The target is an ACB domain-containing protein from Ditrysia.

Target sequence: MSDAEFQKVAEAVRNWKTRPSDNENLAMYSLYKQATIGDVNISAPGLTDVVASAKFKAWSDRKGISKDDAKKQYIDLAAQLSPKYA

Starting minibinder: MNIDEVVEALEKKLERLLPAMVILAKLMIKENPKLNSEDGYKELFHKIVDAHIEQYAKKYGHDKYELRRKMSGFISRKEKEFVRRMKKAMA

Structure prediction before any mutation:
């Protein structure tokens, strides 16, 4: 169930009219990475790439959440944010 | 680039990055809660800033201690601003 729903929601998010806040974007990004790849699988970037480092840490915080649970959480968060940004 | 041009470019970059540095610092504090203090915020600020100074000094062929010294006024002002933003963000 719901890989098709997850992909449909992810496509809708990519087409939102306005951009969420940085914190909201990081929450969505980290759940997307956990849902599609699973646990973080890259080395920590250096501090001279501040944005990449924040993305890495946000994804790393999701470690241990199953892909299926991350898909569900992504869908739920997108539903919460959609009235503001869609 | 001469050292004054490097100072200008790096200060512009760090100014633009300041909001992102706050986000990163919050995440670093989540991993190490002992850093949730004014001294911790200063430590994180200098860690990030010093990494950038070293990168630019190496890239453009300048002494990192001289580059840092020329930036001392900027660093002092932005440290205070960063601490204020961190206190608000962590409240």
């Amino acid at each position: 169930m719901s890989d098709a729903e997850f992909q449909k929601v992810a496509e809708a998010v990519r087409n939102w009219k306005t951009r969420p806040s940085d914190n909201e974007n990081l929450a969505m990004y980290s759940l997307y990475k956990q849902a599609t790849i699973g646990d973080v699988n890259i080395s920590a970037p250096g501090l001279t790439d501040v944005v990449a480092s924040a993305k890495f840490k946000a994804w790393s915080d999701r470690k241990g959440i199953s892909k299926d649970d991350a898909k569900k959480q992504y869908i739920d968060l997108a539903a919460q944010l959609s009235p503001k940004y869609a | 680039m001469n050292i004054d041009e490097v100072v200008e470019a790096l200060e512009k970059k760090l100014e633009r990055l300041l909001p992102a540095m706050v986000i990163l610092a919050k995440l670093m504090i989540k991993e190490n809660p002992k850093l949730n203090s004014e001294d911790g915020y200063k430590e994180l600020f200098h860690k990030i800033v010093d990494a950038h100074i070293e990168q630019y000094a190496k890239k453009y062929g300048h002494d990192k201690y001289e580059l840092r010294r020329k930036m001392s006024g900027f660093i002092s002002r932005k440290e205070k601003e960063f601490v204020r933003r961190m206190k608000k963000a962590m409240a």

Every structure and every effect on binding described here is computed, not measured.

## Round 1: A20W, K47E

On the binder's first helix, Ala20 only grazes the target's Val50. On its second, Lys47 rests against the target's Leu47. With A20W and K47E, predicted affinity rises, and this variant becomes the current lead.

Trp20 reaches the target's Leu26, Val51 and Ala54 and hydrogen-bonds to its Asp22, while Glu47 keeps the old contact. Tryptophan probably suits this spot because it pairs a broad nonpolar ring with a hydrogen-bond donor, though the two mutations are not tested separately.

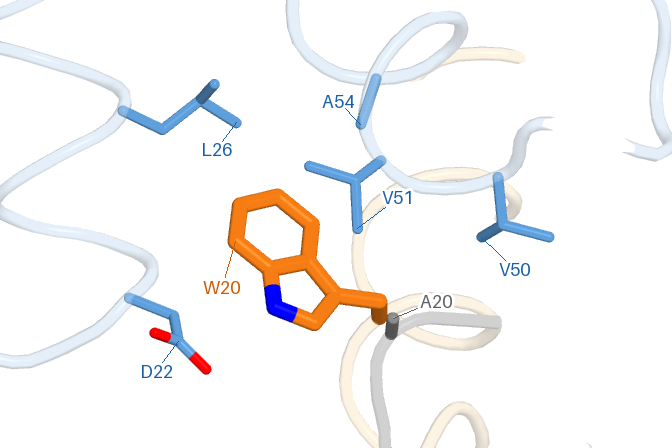
A20W near the target's Asp22, Leu26, Val50, Val51 and Ala54, with the old side chain gray, the new one orange and target residues blue. Only one of the repeated predictions is pictured each time, with dashes for its possible hydrogen bonds; some don't hold up in repeat predictions, and the text doesn't count them.

## Round 2: H52F, L67I, A91Q

His52, on the binder's second helix, touches Thr48 in a target loop. Leu67 on the third helix and Ala91 at the tail make no lasting target contact. The result is a predicted gain, and all three mutations carry forward.

Phe52 spans the target's Thr48 and Val50, and the binder's Ile48 and Ala51 now meet the target's Leu47. A more hydrophobic ring may settle this helix against the loop. The other two positions stay off the interface.

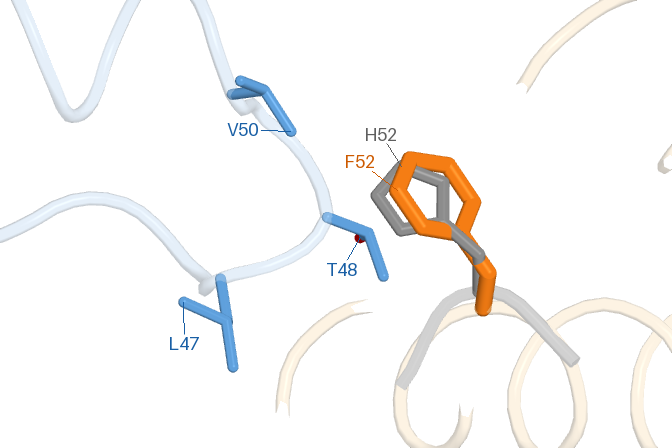
H52F beside the target's Leu47, Thr48 and Val50.

## Round 3: W20A, H46N, F52H, Q55L

These mutations replace the binder's Trp20 and Phe52, along with two more second-helix residues: Gln55, which hydrogen-bonds to the target's Thr48, and His46, which has no steady partner. Predicted affinity falls sharply.

Ala20 merely brushes the target's Val50 and Val51, His52 no longer reaches Val50, and Leu55 touches Thr48 without the hydrogen bond. Losing both large hydrophobic rings is the likely cost.

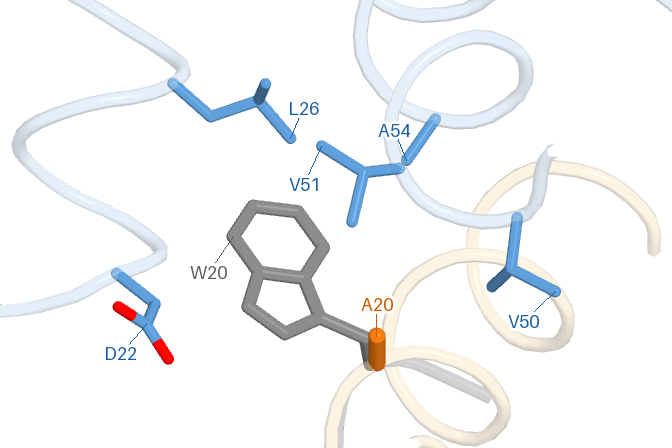
W20A with the target's Asp22, Leu26, Val50, Val51 and Ala54.

## Round 4: W20A, Q55E, Q91A

The binder's Trp20, which bridges the target's Asp22 and the neighboring nonpolar patch, changes along with Gln55 at the target's Thr48 and the noncontacting Gln91. The modelled interface deteriorates badly.

Glu55 preserves the hydrogen bond, Ala91 touches nothing consistently, and Phe52 is still present. That points toward position 20, where alanine is too short to cover the patch.

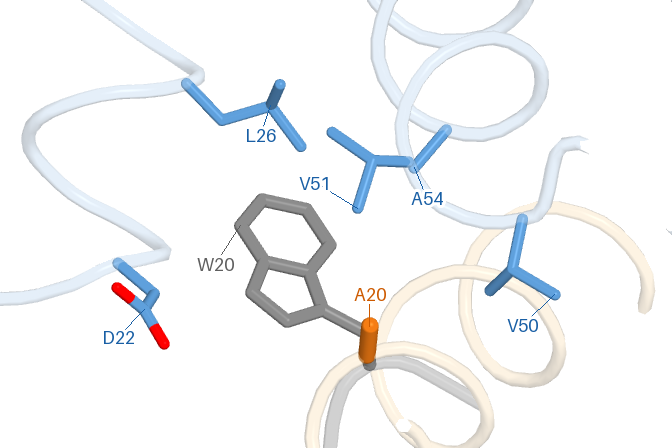
W20A facing the target's Asp22, Leu26, Val51 and Ala54.

## Round 5: L18F, F52L

Leu18 on the binder's first helix has no regular target contact, whereas Phe52 lies against the target's Thr48 and Val50. Swapping their residue types brings a predicted loss.

Phe18 finds no partner. Leu52 keeps Thr48 but misses Val50, and the binder's Ala51 parts from the target's Leu47. Histidine also misses Val50, so this position seems to need both reach and hydrophobicity.

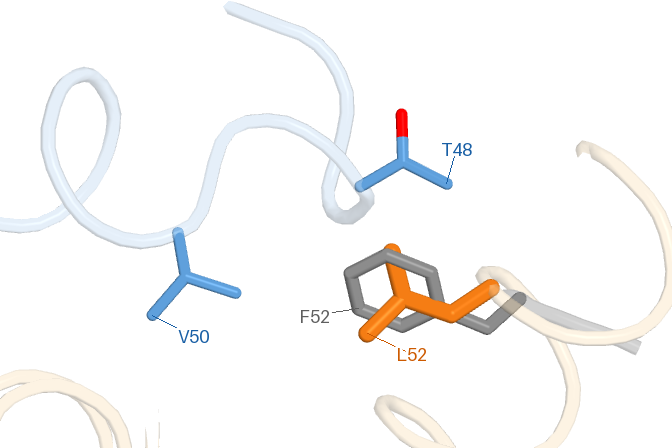
F52L next to the target's Thr48 and Val50.

## Round 6: E15D, W20A, F52H

The binder's Glu15 sits outside the interface, while Trp20 and Phe52 engage the target around Asp22 and Thr48, respectively. Mutating all three lowers predicted affinity steeply, so the current lead stands.

His52 hydrogen-bonds to the backbone of Thr48 but loses the target's Val50, and Ala20 makes only glancing contact. The new bond apparently cannot make up for the lost nonpolar packing.

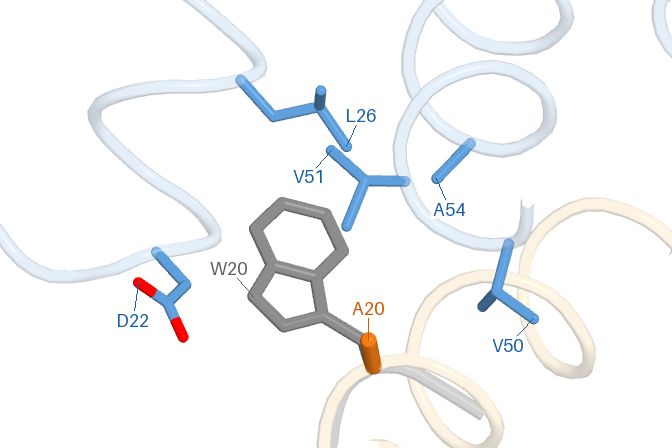
W20A among the target's Asp22, Leu26, Val50, Val51 and Ala54.

## Round 7: L24K, E47Q

Leu24, on the binder's first helix, nestles against the target's Val50, Ser53, Ala54 and Lys57. The binder's Glu47 touches the target's Leu47. A large predicted loss follows.

Lys24 hydrogen-bonds to the target's Ser53 and Pro45 backbone and reaches Leu47, but gives up Ala54 and Lys57. Neighboring contacts shift, and Gln47 hardly meets Leu47. A charged side chain probably fits this central, largely nonpolar site poorly, even when it finds hydrogen bonds.

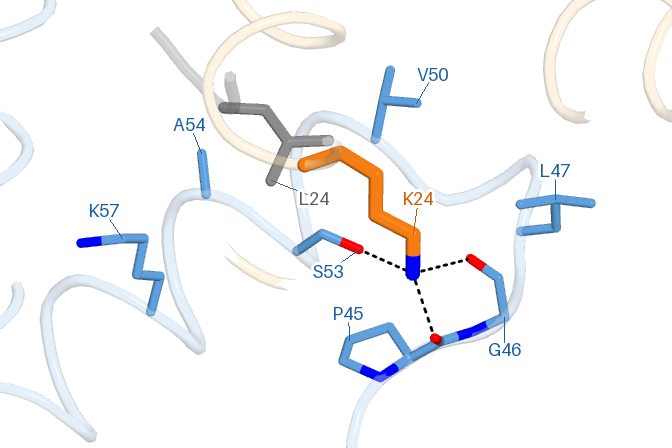
L24K with the target's Pro45, Leu47, Val50, Ser53, Ala54 and Lys57.

## Round 8: L17T, W20E, I23V, E47D

The binder's Leu17 skims the target's Val50 and Val51, and Trp20 bonds to Asp22. Its Ile23 touches the target's Asn23, and its Glu47 the target's Leu47. With these four mutated, predicted affinity drops far below the current lead's.

The variant cannot be placed reliably on the target, so its contacts are unknown. Plausibly, Glu20 both removes the ring and brings a negative charge close to Asp22.

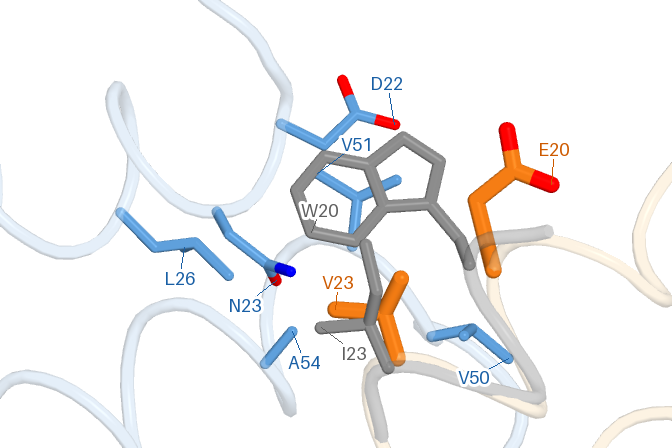
W20E and I23V near the target's Asp22, Asn23, Leu26 and Val51.

## Round 9: I23E, E47F

The binder's Ile23 lies against the target's Asn23, and its Glu47 against the target's Leu47. The modelled interface deteriorates severely, leaving no dependable binding arrangement.

Glu23 might be repelled by the target's nearby Asp22, or Phe47 might crowd the loop. This round cannot distinguish the two.

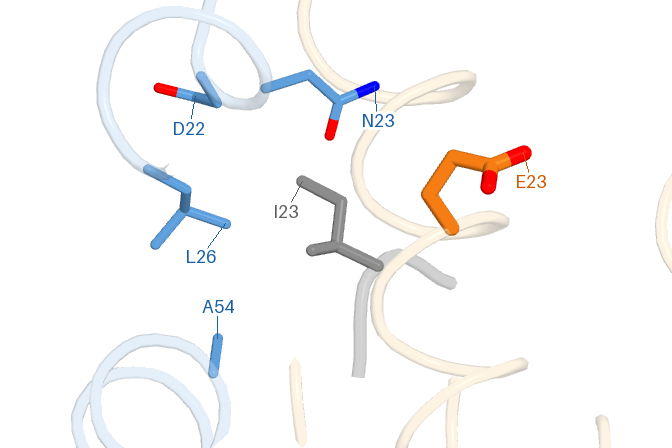
I23E beside the target's Asp22, Asn23, Leu26 and Ala54.

## Round 10: L24F, L27Q, M28Q, I48T

The binder's Leu24 and Leu27 cover the target's Ala54 and Lys57, Met28 spans Leu47 and Lys57, and Ile48 also touches Leu47. Here the predicted loss is heavy, and the binder's position becomes uncertain.

Three hydrophobic side chains turn polar while a central one grows, which probably spoils the fit between the helices.

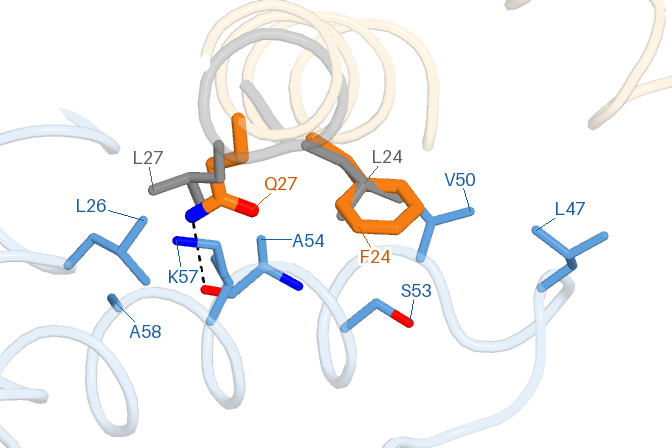
L27Q and L24F with the target's Val50, Ser53, Ala54, Lys57 and Ala58.

## Round 11: E31V, E47D, I48L, A51V

The binder's Glu31 forms a salt bridge with the target's Lys57, while Glu47, Ile48 and Ala51 gather around the target's Leu47. Predicted affinity plunges, and no trustworthy complex emerges.

Valine cannot make the salt bridge, and the other mutations may distort the snug seat for Leu47. Their individual effects are unresolved.

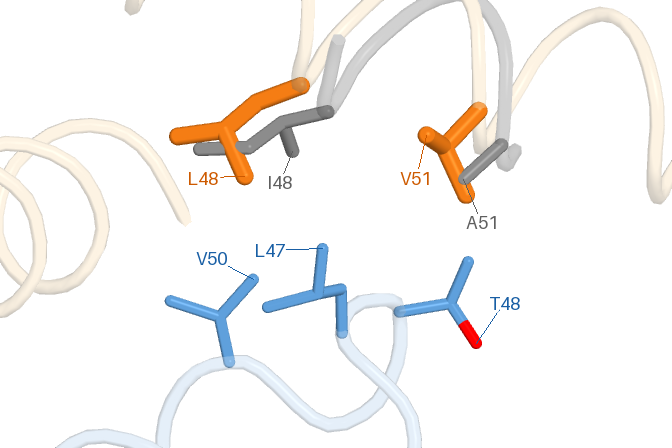
A51V and I48L around the target's Leu47, Thr48 and Val50.

## Round 12: W20F, L24I, E31P, F52W

This round alters the binder's contacts with the target's Asp22 (Trp20), Ala54 (Leu24), Lys57 (Glu31) and Thr48 (Phe52). The outcome is a major predicted loss, with the docking left in doubt.

Phenylalanine lacks tryptophan's hydrogen-bond donor, and proline removes the salt bridge and may disrupt the first helix. Either could contribute, as could the new shapes at 24 and 52.

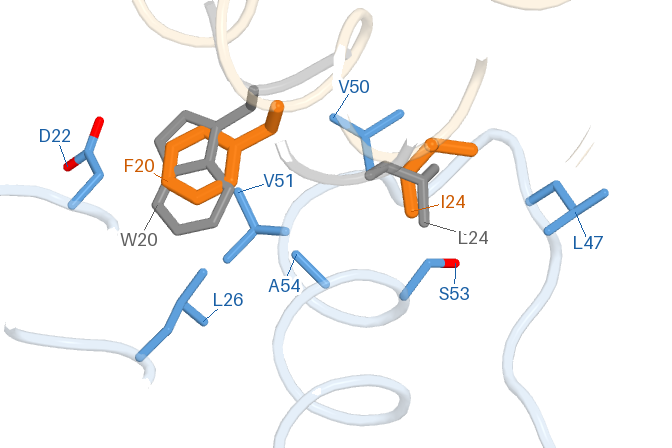
W20F and L24I near the target's Asp22, Leu26, Val50, Ser53 and Ala54.

## Round 13: L10I, M21I, L35F, Q55K

The binder's Met21 touches the target's Val50, and Gln55 hydrogen-bonds to its Thr48. Leu10 in the first helix and Leu35 in a loop have no stable target contact. The modelled interface improves, making this the current lead.

Ile21 keeps Val50, Lys55 touches Thr48 without the hydrogen bond, and the other two remain clear of the target. The contacts do not explain the gain, but they suggest that this bond is dispensable.

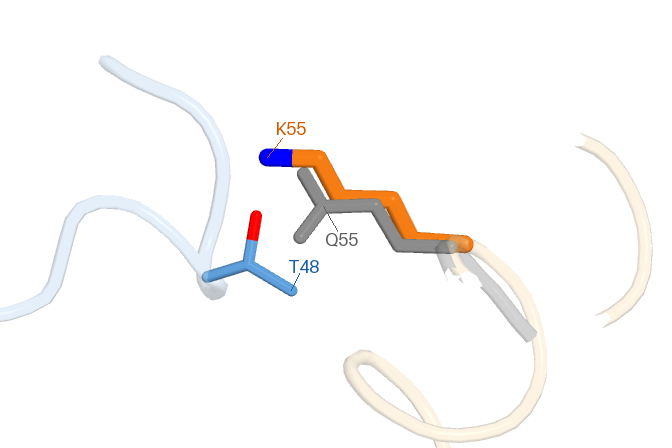
Q55K next to the target's Thr48.

## Round 14: W20A, I21M, F35K, K55E

In the updated binder, Trp20 bonds to the target's Asp22, Ile21 meets Val50, Lys55 meets Thr48, and Phe35 is off the interface. Predicted affinity falls.

Met21 retains Val50 and Glu55 restores a hydrogen bond to Thr48, but Ala20 leaves Asp22, Leu26 and Ala54 without their tryptophan. That likely drives the decline, though the contacts do not show why it is milder than in earlier W20A rounds.

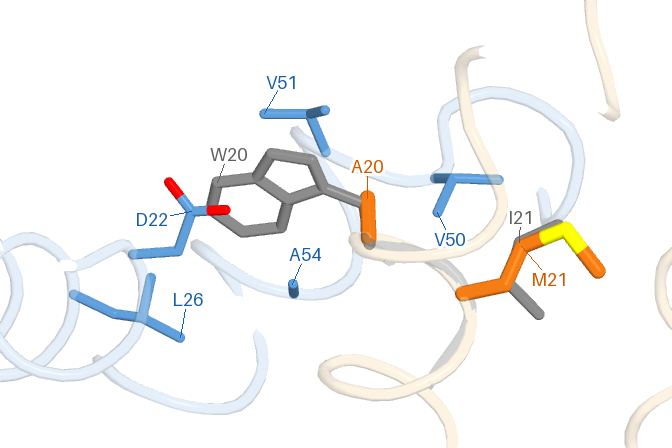
W20A and I21M with the target's Asp22, Leu26, Val50, Val51 and Ala54.

## Round 15: I10L, W20A, K55Q, Q91A

Four binder positions return to their starting residues: Trp20 at the target's Asp22 patch, Lys55 at its Thr48, and the noncontacting Ile10 and Gln91. The predicted loss is large.

Gln55 regains its hydrogen bond, yet Ala20 scarcely reaches the target and the binder's Leu17 slips off Val50. Once more, the missing tryptophan is the likeliest cause.

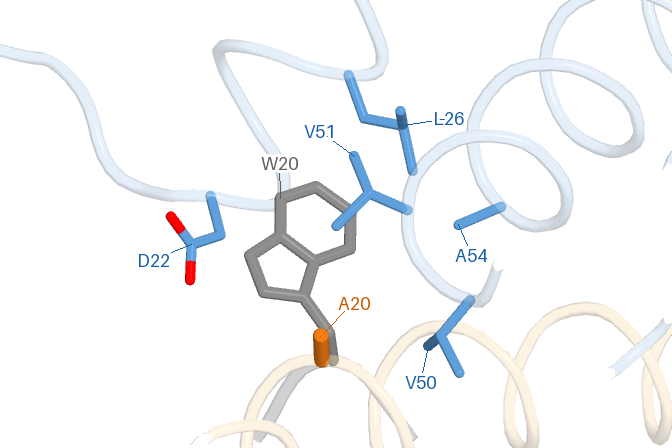
W20A opposite the target's Asp22, Leu26, Val51 and Ala54.

## Round 16: I21Y, I23R, L24Y, K55L

The binder's Ile21 and Leu24 share the target's Val50, its Ile23 touches the target's Asn23, and Lys55 rests on Thr48. The modelled interface deteriorates drastically, and the binder has no convincing placement.

Two tyrosines and an arginine may simply be too bulky for this closely fitted helix face.

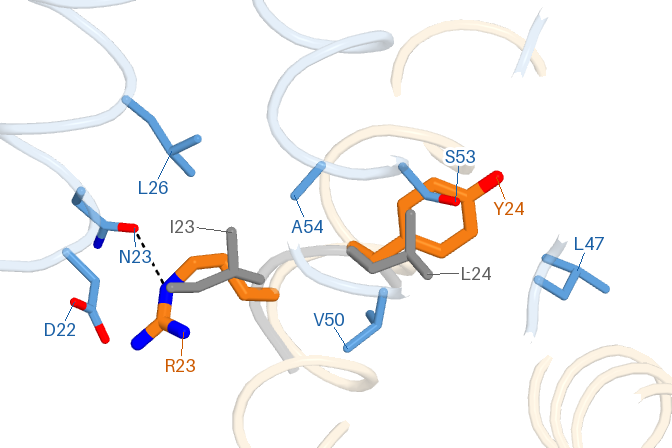
L24Y and I23R near the target's Asp22, Asn23, Val50, Ser53 and Ala54.

## Round 17: W20F, L27I, A51Y, F52L

The binder's Trp20 and Leu27 both touch the target's Ala54, Ala51 meets Leu47, and Phe52 covers Thr48 and Val50. Predicted affinity falls a long way, with no reliable structure for the complex.

Tyr51 may overfill the space by Leu47, Phe20 cannot donate a bond to Asp22, and leucine at 52 has already fallen short of Val50. No single cause can be assigned.

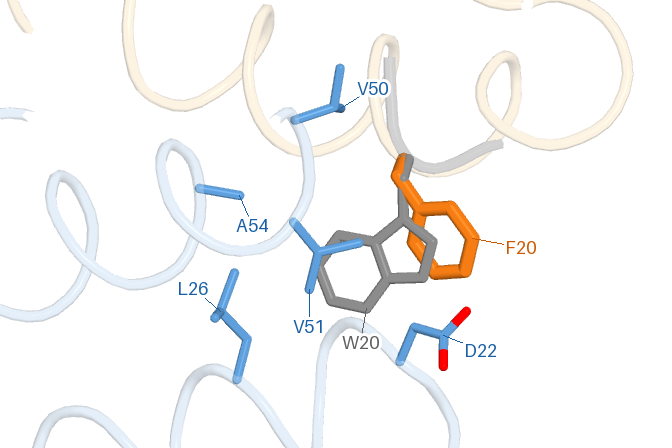
W20F, with the variant laid onto the earlier design's pose, beside the target's Asp22, Leu26, Val51 and Ala54.

## What this target wants

The best design comes from round 13 and carries the mutations from rounds 1, 2 and 13. Its modelled interface is confident, and its predicted affinity is far above that of the starting design.

Final minibinder: MNIDEVVEAIEKKLERLLPWIVILAKLMIKENPKFNSEDGYKELFHEIVDAFIEKYAKKYGHDKYEIRRKMSGFISRKEKEFVRRMKKAMQ

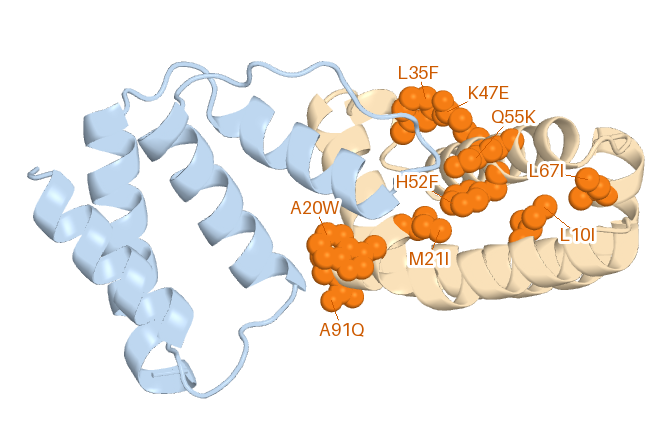
The final complex, with the target pale blue, the binder pale orange and side chains that differ from the start as orange spheres.

The predictions favor tryptophan at binder position 20, covering the target's Leu26, Val51 and Ala54 while bonding to Asp22, and phenylalanine at 52, spanning Thr48 and Val50. Around them, they favor medium-sized hydrophobic side chains at 17, 21, 23, 24, 27 and 28, with Ile48 and a small Ala51 against the target's Leu47. The binder's Lys30 and Glu31 supply salt bridges to the target's Asp61 and Lys57. Glu47 and Lys55 border the target loop, where a hydrogen bond from 55 appears optional.

The predictions disfavor shrinking 20 or 52, placing acids near the target's Asp22, making the hydrophobic face polar, and adding bulk at 21, 24 or 51. These lessons all come from combined mutations, with the value of Trp20 the best supported. On this target, the models prefer well-fitted nonpolar contact to extra hydrogen bonds gained at its expense.